Interviewer: The target is the ribonuclease P protein component from Bacteroidales, and the starting design is a 65-residue minibinder.

Target sequence: MTPPQGHTLTKEERLCGKTTVSALISSGKWGTTPHLRFCWAAGRDTGLNRLMVSVPKKFFKRAVKRNLLKRRLRESYRLQKELLAATGVDLLLAYSHPEVADSAVLFAEVTEILQRISAKLAAE

Starting design: QSAAERILALLEKAMTASKEEQDRIFDEVAKIYFANAPPSRIDGITEKMFREFLYYHVGDEIWNQ

How does the binder sit?

Designer: Its first helix lays I7, L8, L11 and M15 along the target helix that runs from K18 to S26. Binder Y33, I45, F50 and F53 gather around target W30, whose backbone pairs with that of binder R41. Further along, binder H57, E61 and I62 meet the target strand around S54. All structures here are computed, and whether binding rises or falls is a prediction that no measurement has checked.

Interviewer: With that design as the baseline, what do D43E and I62L do?

Designer: The mutant comes out about level in the prediction, so neither edit is kept. The longer acid at binder 43 trades a salt bridge with target R116 for one with K120. Leucine at 62 still rests on target M52 and S54 but loses V21, apparently at little net cost.

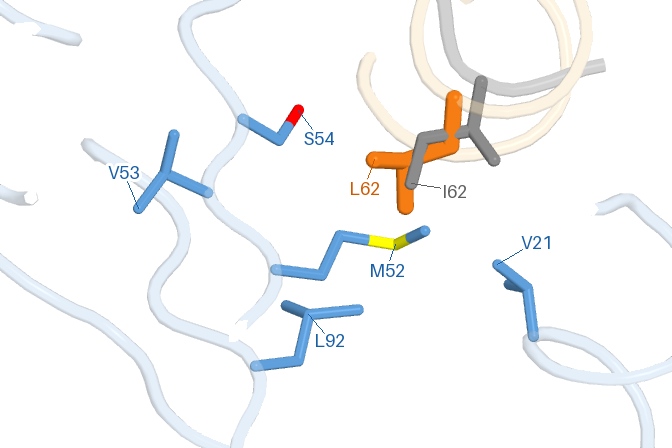
Binder edit I62L, with the old side chain gray, the new one orange, and target residues including V21, M52 and S54 blue. In every panel, a dashed line is a polar contact in that particular model; the description keeps to bonds found in a majority of the models.

Interviewer: What about R41K?

Designer: It is predicted to be tolerated, without gain, and the baseline stays. Lysine preserves the positive charge, the contact with target K29 and the backbone pairing with W30. It adds a hydrogen bond to the target S27 backbone, while binder Y33 loses its bond to W30.

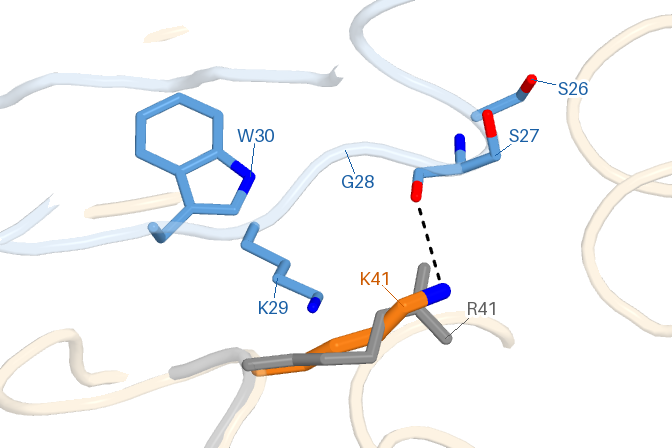
R41K beside target S27, K29 and W30.

Interviewer: And A4M with M49Q?

Designer: This mutant is predicted to bind more tightly and becomes the baseline. Binder M4 only grazes target S26, and Q49 lies against target R37 as the methionine did. Elsewhere, binder M15 picks up target T19. A polar amide may suit the arginine's surroundings, but these contacts explain little, and neither edit can be credited alone.

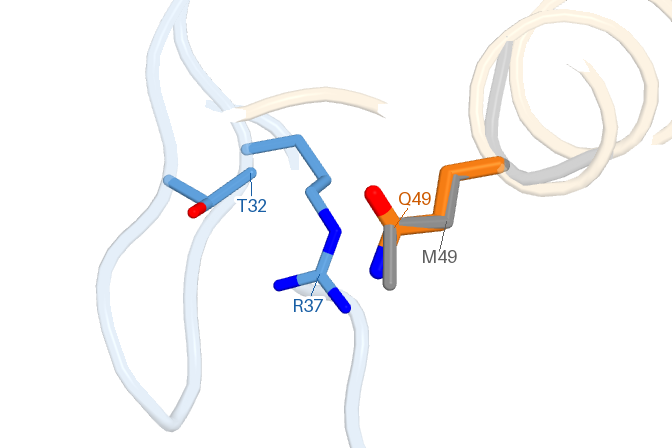
M49Q near target T32 and R37.

Interviewer: How does R41Q fare on that baseline?

Designer: It comes out ahead in the prediction and is carried forward. Glutamine gives up target K29 but keeps the backbone pairing with W30, and adds hydrogen bonds to the backbone of target S26 and G28. Its neutral amide probably fastens the end of the target helix, while removing a positive charge near K29 that both arginine and lysine carry.

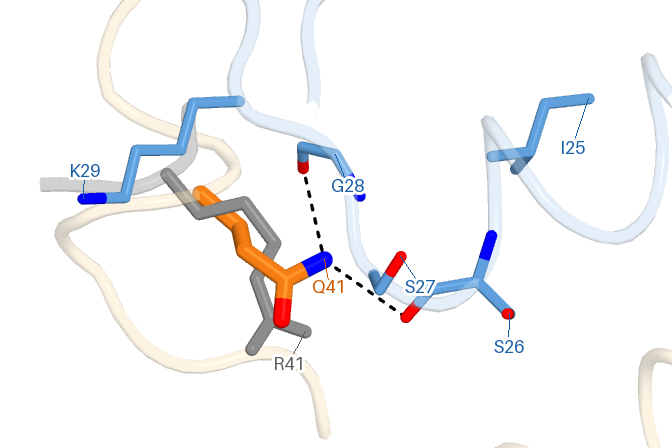
R41Q beside target S26, S27, G28 and K29.

Interviewer: What happens with Y33W, Q41L, E52Q and H57Y together?

Designer: The mutant is predicted to bind far more weakly and is dropped. Binder L41 loses the glutamine's hydrogen bonds, including the backbone pairing. Binder W33 shifts from target I25 and W30 to S26 and S27, and Q52 loses the salt bridge to target R37. Binder Y57 keeps much of the histidine's packing but no longer bonds to target S54. Any of these could contribute.

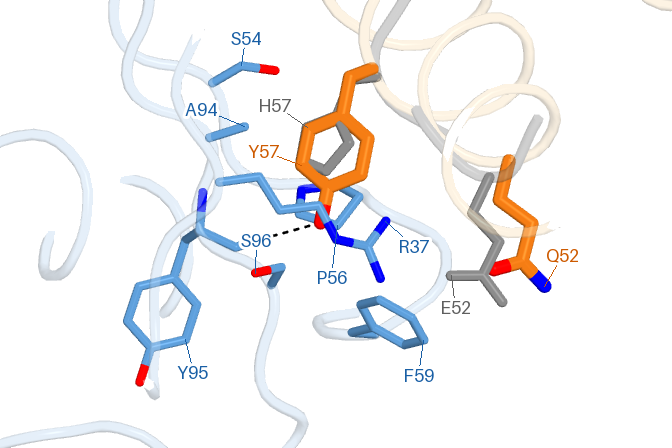
H57Y and E52Q with target R37, S54, P56 and Y95.

Interviewer: And Q41M, I45Y, F53Y and I62Y?

Designer: They fall far behind in the prediction, and the baseline holds. The binder cannot be placed reliably, so there are no new contacts to interpret. In the baseline, binder I45, F53 and I62 cover largely nonpolar surface, including target W30, L92 and V21. Larger, more polar tyrosines may fit it poorly.

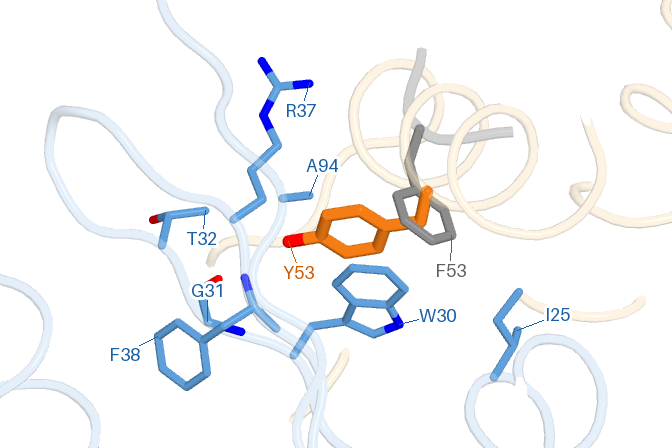
F53Y, laid onto the earlier design's pose, among target I25, W30, R37 and A94.

Interviewer: What do Q41D and E61D give?

Designer: The pair is predicted to be damaging and is not kept. Binder D41 gains a salt bridge with target K29 but loses the bonds to the S26 and G28 backbone, perhaps because a carboxylate cannot donate hydrogen bonds. Binder D61 retains target S54 and K70 and adds a bond to the V55 backbone, so position 41 looks the likelier cause.

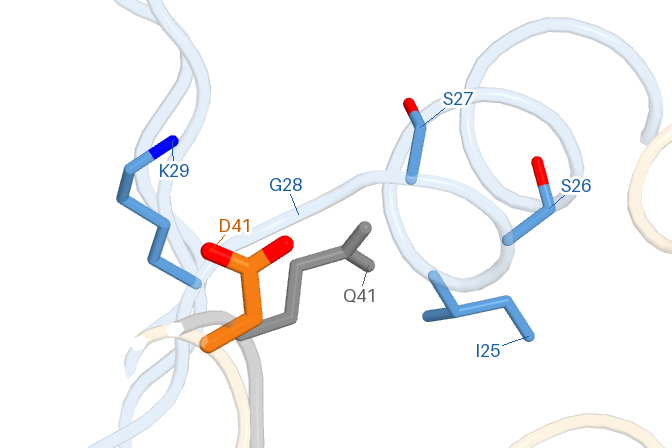
Q41D beside target S26, G28 and K29.

Interviewer: What does Y33W do alone?

Designer: Predicted binding is much weaker, so tyrosine stays. Tryptophan still bonds to the target I25 backbone and touches W30, but loses the packing against I25 and the hydrogen bond to W30. Binder F50 also loses I25, and binder Q41 shifts its bonding from target S26 to S27. The larger ring seems to unsettle its neighbours.

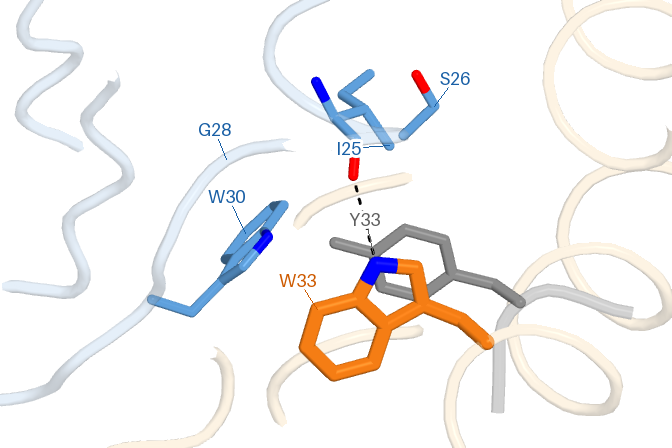
Y33W next to target I25 and W30.

Interviewer: And D60E?

Designer: The prediction is essentially unchanged, and so is the baseline. Either acid only brushes target K57, so the extra length appears to buy nothing.

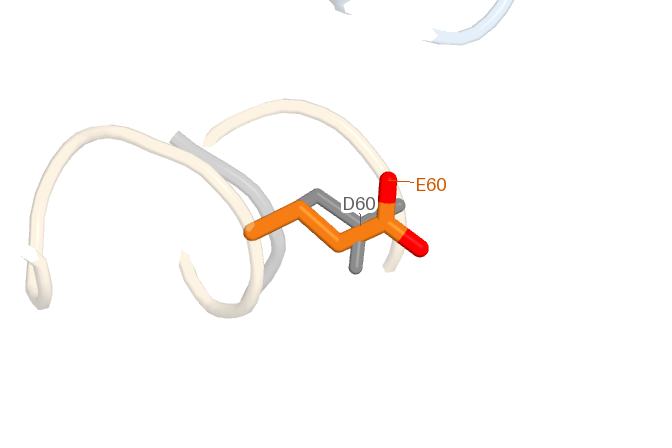
D60E, with no target residue close enough to be drawn.

Interviewer: How about I45L?

Designer: It comes out behind in the prediction and is set aside. Leucine keeps target W30 and also reaches R37, but binder Y33 and Q41 lose their bonds to the backbone of target I25 and S26, respectively. Moving the side chain's branch point may shift the loop in a way that added contacts do not repay.

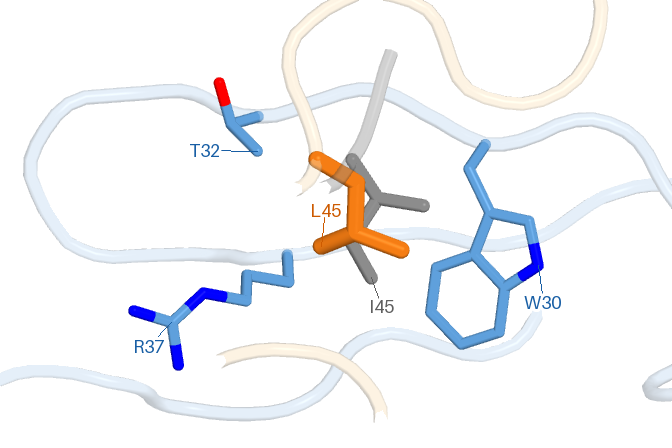
I45L with target W30, T32 and R37.

Interviewer: What follows from Q41V and V58L?

Designer: This mutant is predicted to bind more weakly, so the baseline stands. Valine at 41 keeps only the backbone pairing with target W30, having no polar side chain to offer S26 or G28. At binder 58, firm contact with target V21 gives way to a glancing one. Their separate costs are unknown.

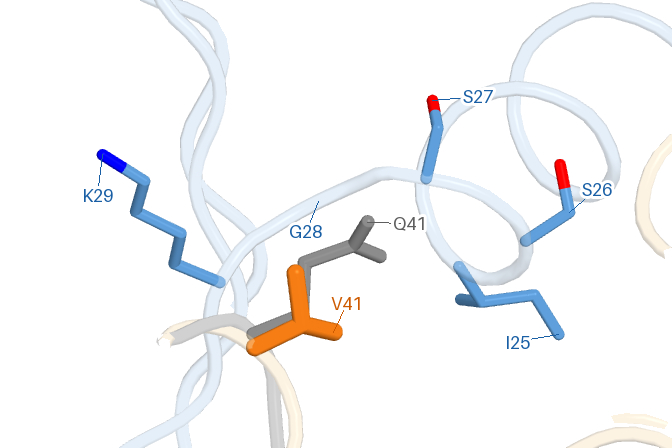
Q41V beside target S26, S27 and G28.

Interviewer: And Q41L with I45V?

Designer: They are predicted to be very damaging, and both are discarded. Binder L41 lies against target K29, without the bonds to S26 and G28 or the pairing with W30. Binder V45 keeps target W30 and adds G31 and T32. The lost hydrogen bonds are a plausible cause, though this mutant does not isolate them.

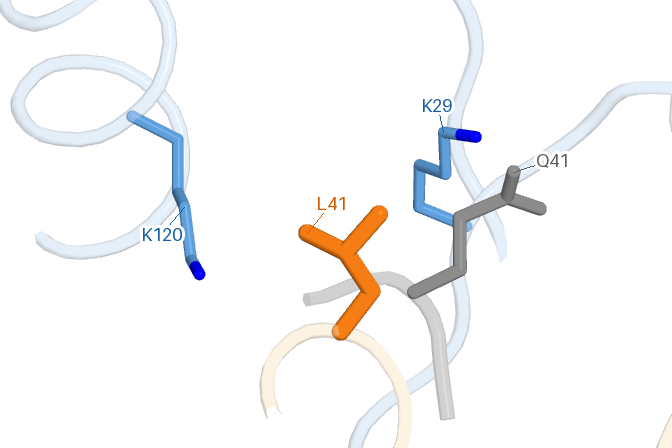
Q41L, with the old binder laid onto the new pose, near target K29 and K120.

Interviewer: What about I45F and N64Y?

Designer: The mutant trails the baseline in the prediction and is not adopted. Phenylalanine spreads from target W30 onto T32 and R37, while binder 64 loses its faint contact with target K57. Binder M4 and M15 lose target S26 and T19, respectively, suggesting that the binder sits differently.

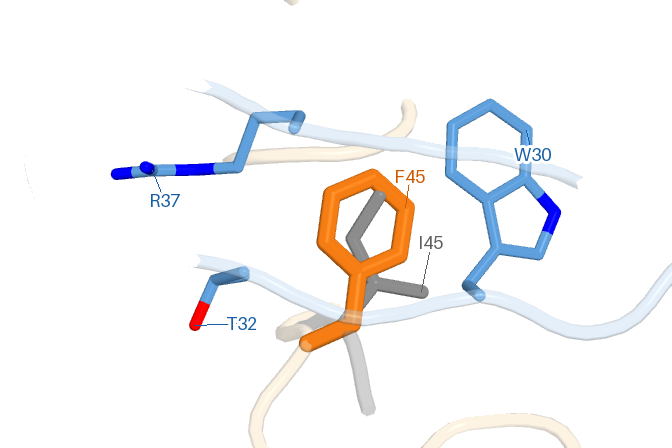
I45F with target W30, T32 and R37.

Interviewer: How do Y33V, F53I, E61R and W63T turn out?

Designer: They come out far behind in the prediction, and none is kept. Binder V33 and T63 hardly reach the target, and I53 keeps target W30 and gains R37 but loses I25, L92 and A94. Reversing the charge at binder 61 removes the salt bridge with target K70 and the bond to S54. Lost aromatic packing and lost charge pairing probably both matter.

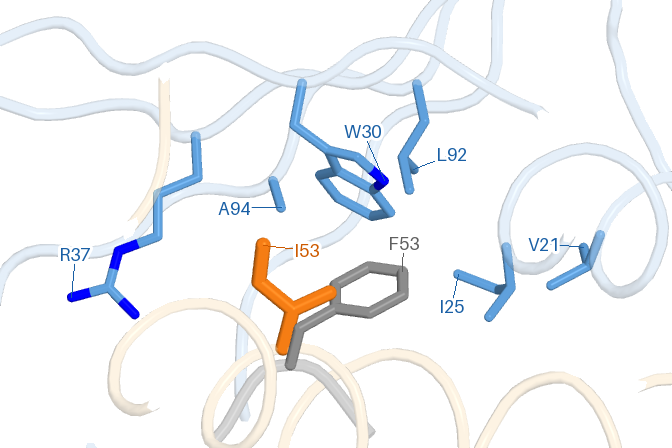
F53I among target I25, W30, R37, L92 and A94.

Interviewer: How do L8Q, Y33F, G59P and E61D turn out?

Designer: Together they are predicted to be advantageous, and the mutant becomes the baseline. Binder Q8 keeps target S22 and exchanges S26 for A23. Binder F33 rests on target W30 without the tyrosine's hydrogen bonds. Binder D61 holds target S54 and K70 and adds a bond to the V55 backbone, while binder G44 now pairs backbones with target T32. Binder P59 makes no lasting contact, though it may stiffen its loop. The credit belongs to the set.

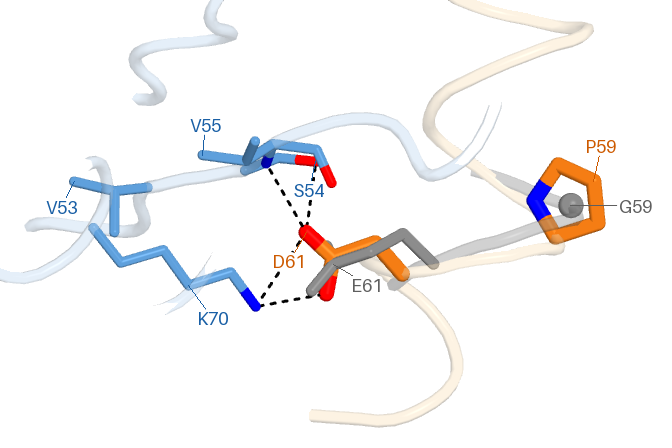
E61D and G59P with target V53, S54, V55 and K70.

Interviewer: What does Q49A do from there?

Designer: It is predicted to be neutral, so glutamine remains. Alanine still touches target R37, and binder E52 gains a salt bridge to that arginine. The amide at 49 therefore seems dispensable here.

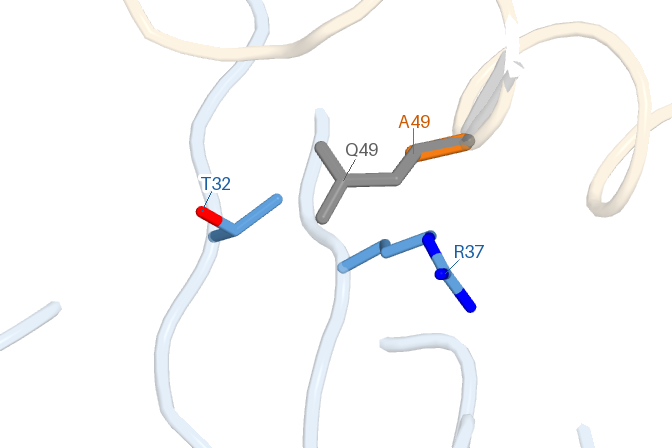
Q49A near target T32 and R37.

Interviewer: Which design is best overall?

Designer: The one carrying A4M, L8Q, Y33F, R41Q, M49Q, G59P and E61D. It is predicted to bind far more tightly than the start, with a confidently modelled interface.

Final design: QSAMERIQALLEKAMTASKEEQDRIFDEVAKIFFANAPPSQIDGITEKQFREFLYYHVPDDIWNQ

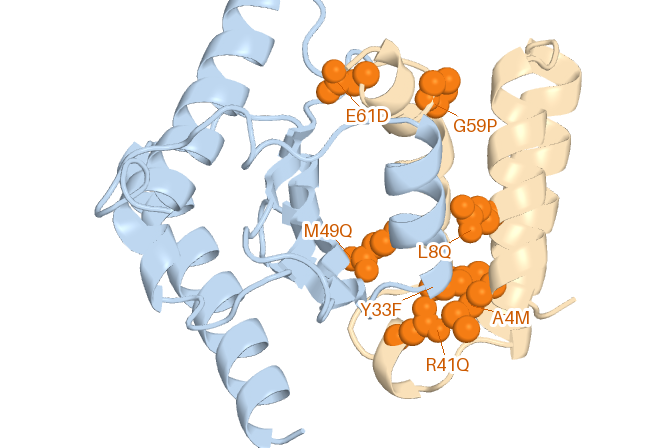
The whole final complex, with the target pale blue, the binder pale orange, and side chains that differ from the start as orange spheres.

Interviewer: So what does this target want from a binder?

Designer: The predictions favor a closely fitted nonpolar cover over target I25 and W30, supplied by binder F33, I45, F50 and F53. Position 33 suits a single aromatic ring, whose hydroxyl appears optional, and 45 does best with isoleucine. Alongside, they favor hydrogen bonds to exposed target backbone: glutamine at binder 41 for S26 to G28, and backbone pairing with W30 and T32. Around target S54, the best design uses binder H57, a nonpolar residue at 62 and an acid at 61 that reaches target K70, although the evidence there comes from combined edits.

Binder 49 and 60 look more permissive. The predictions argue against tryptophan at 33, leucine at 45 and, less directly, nonpolar or acidic residues at 41, shrinking the aromatics or making 61 positive. Extra contacts seem worth little when they disturb the fit around target I25 and W30.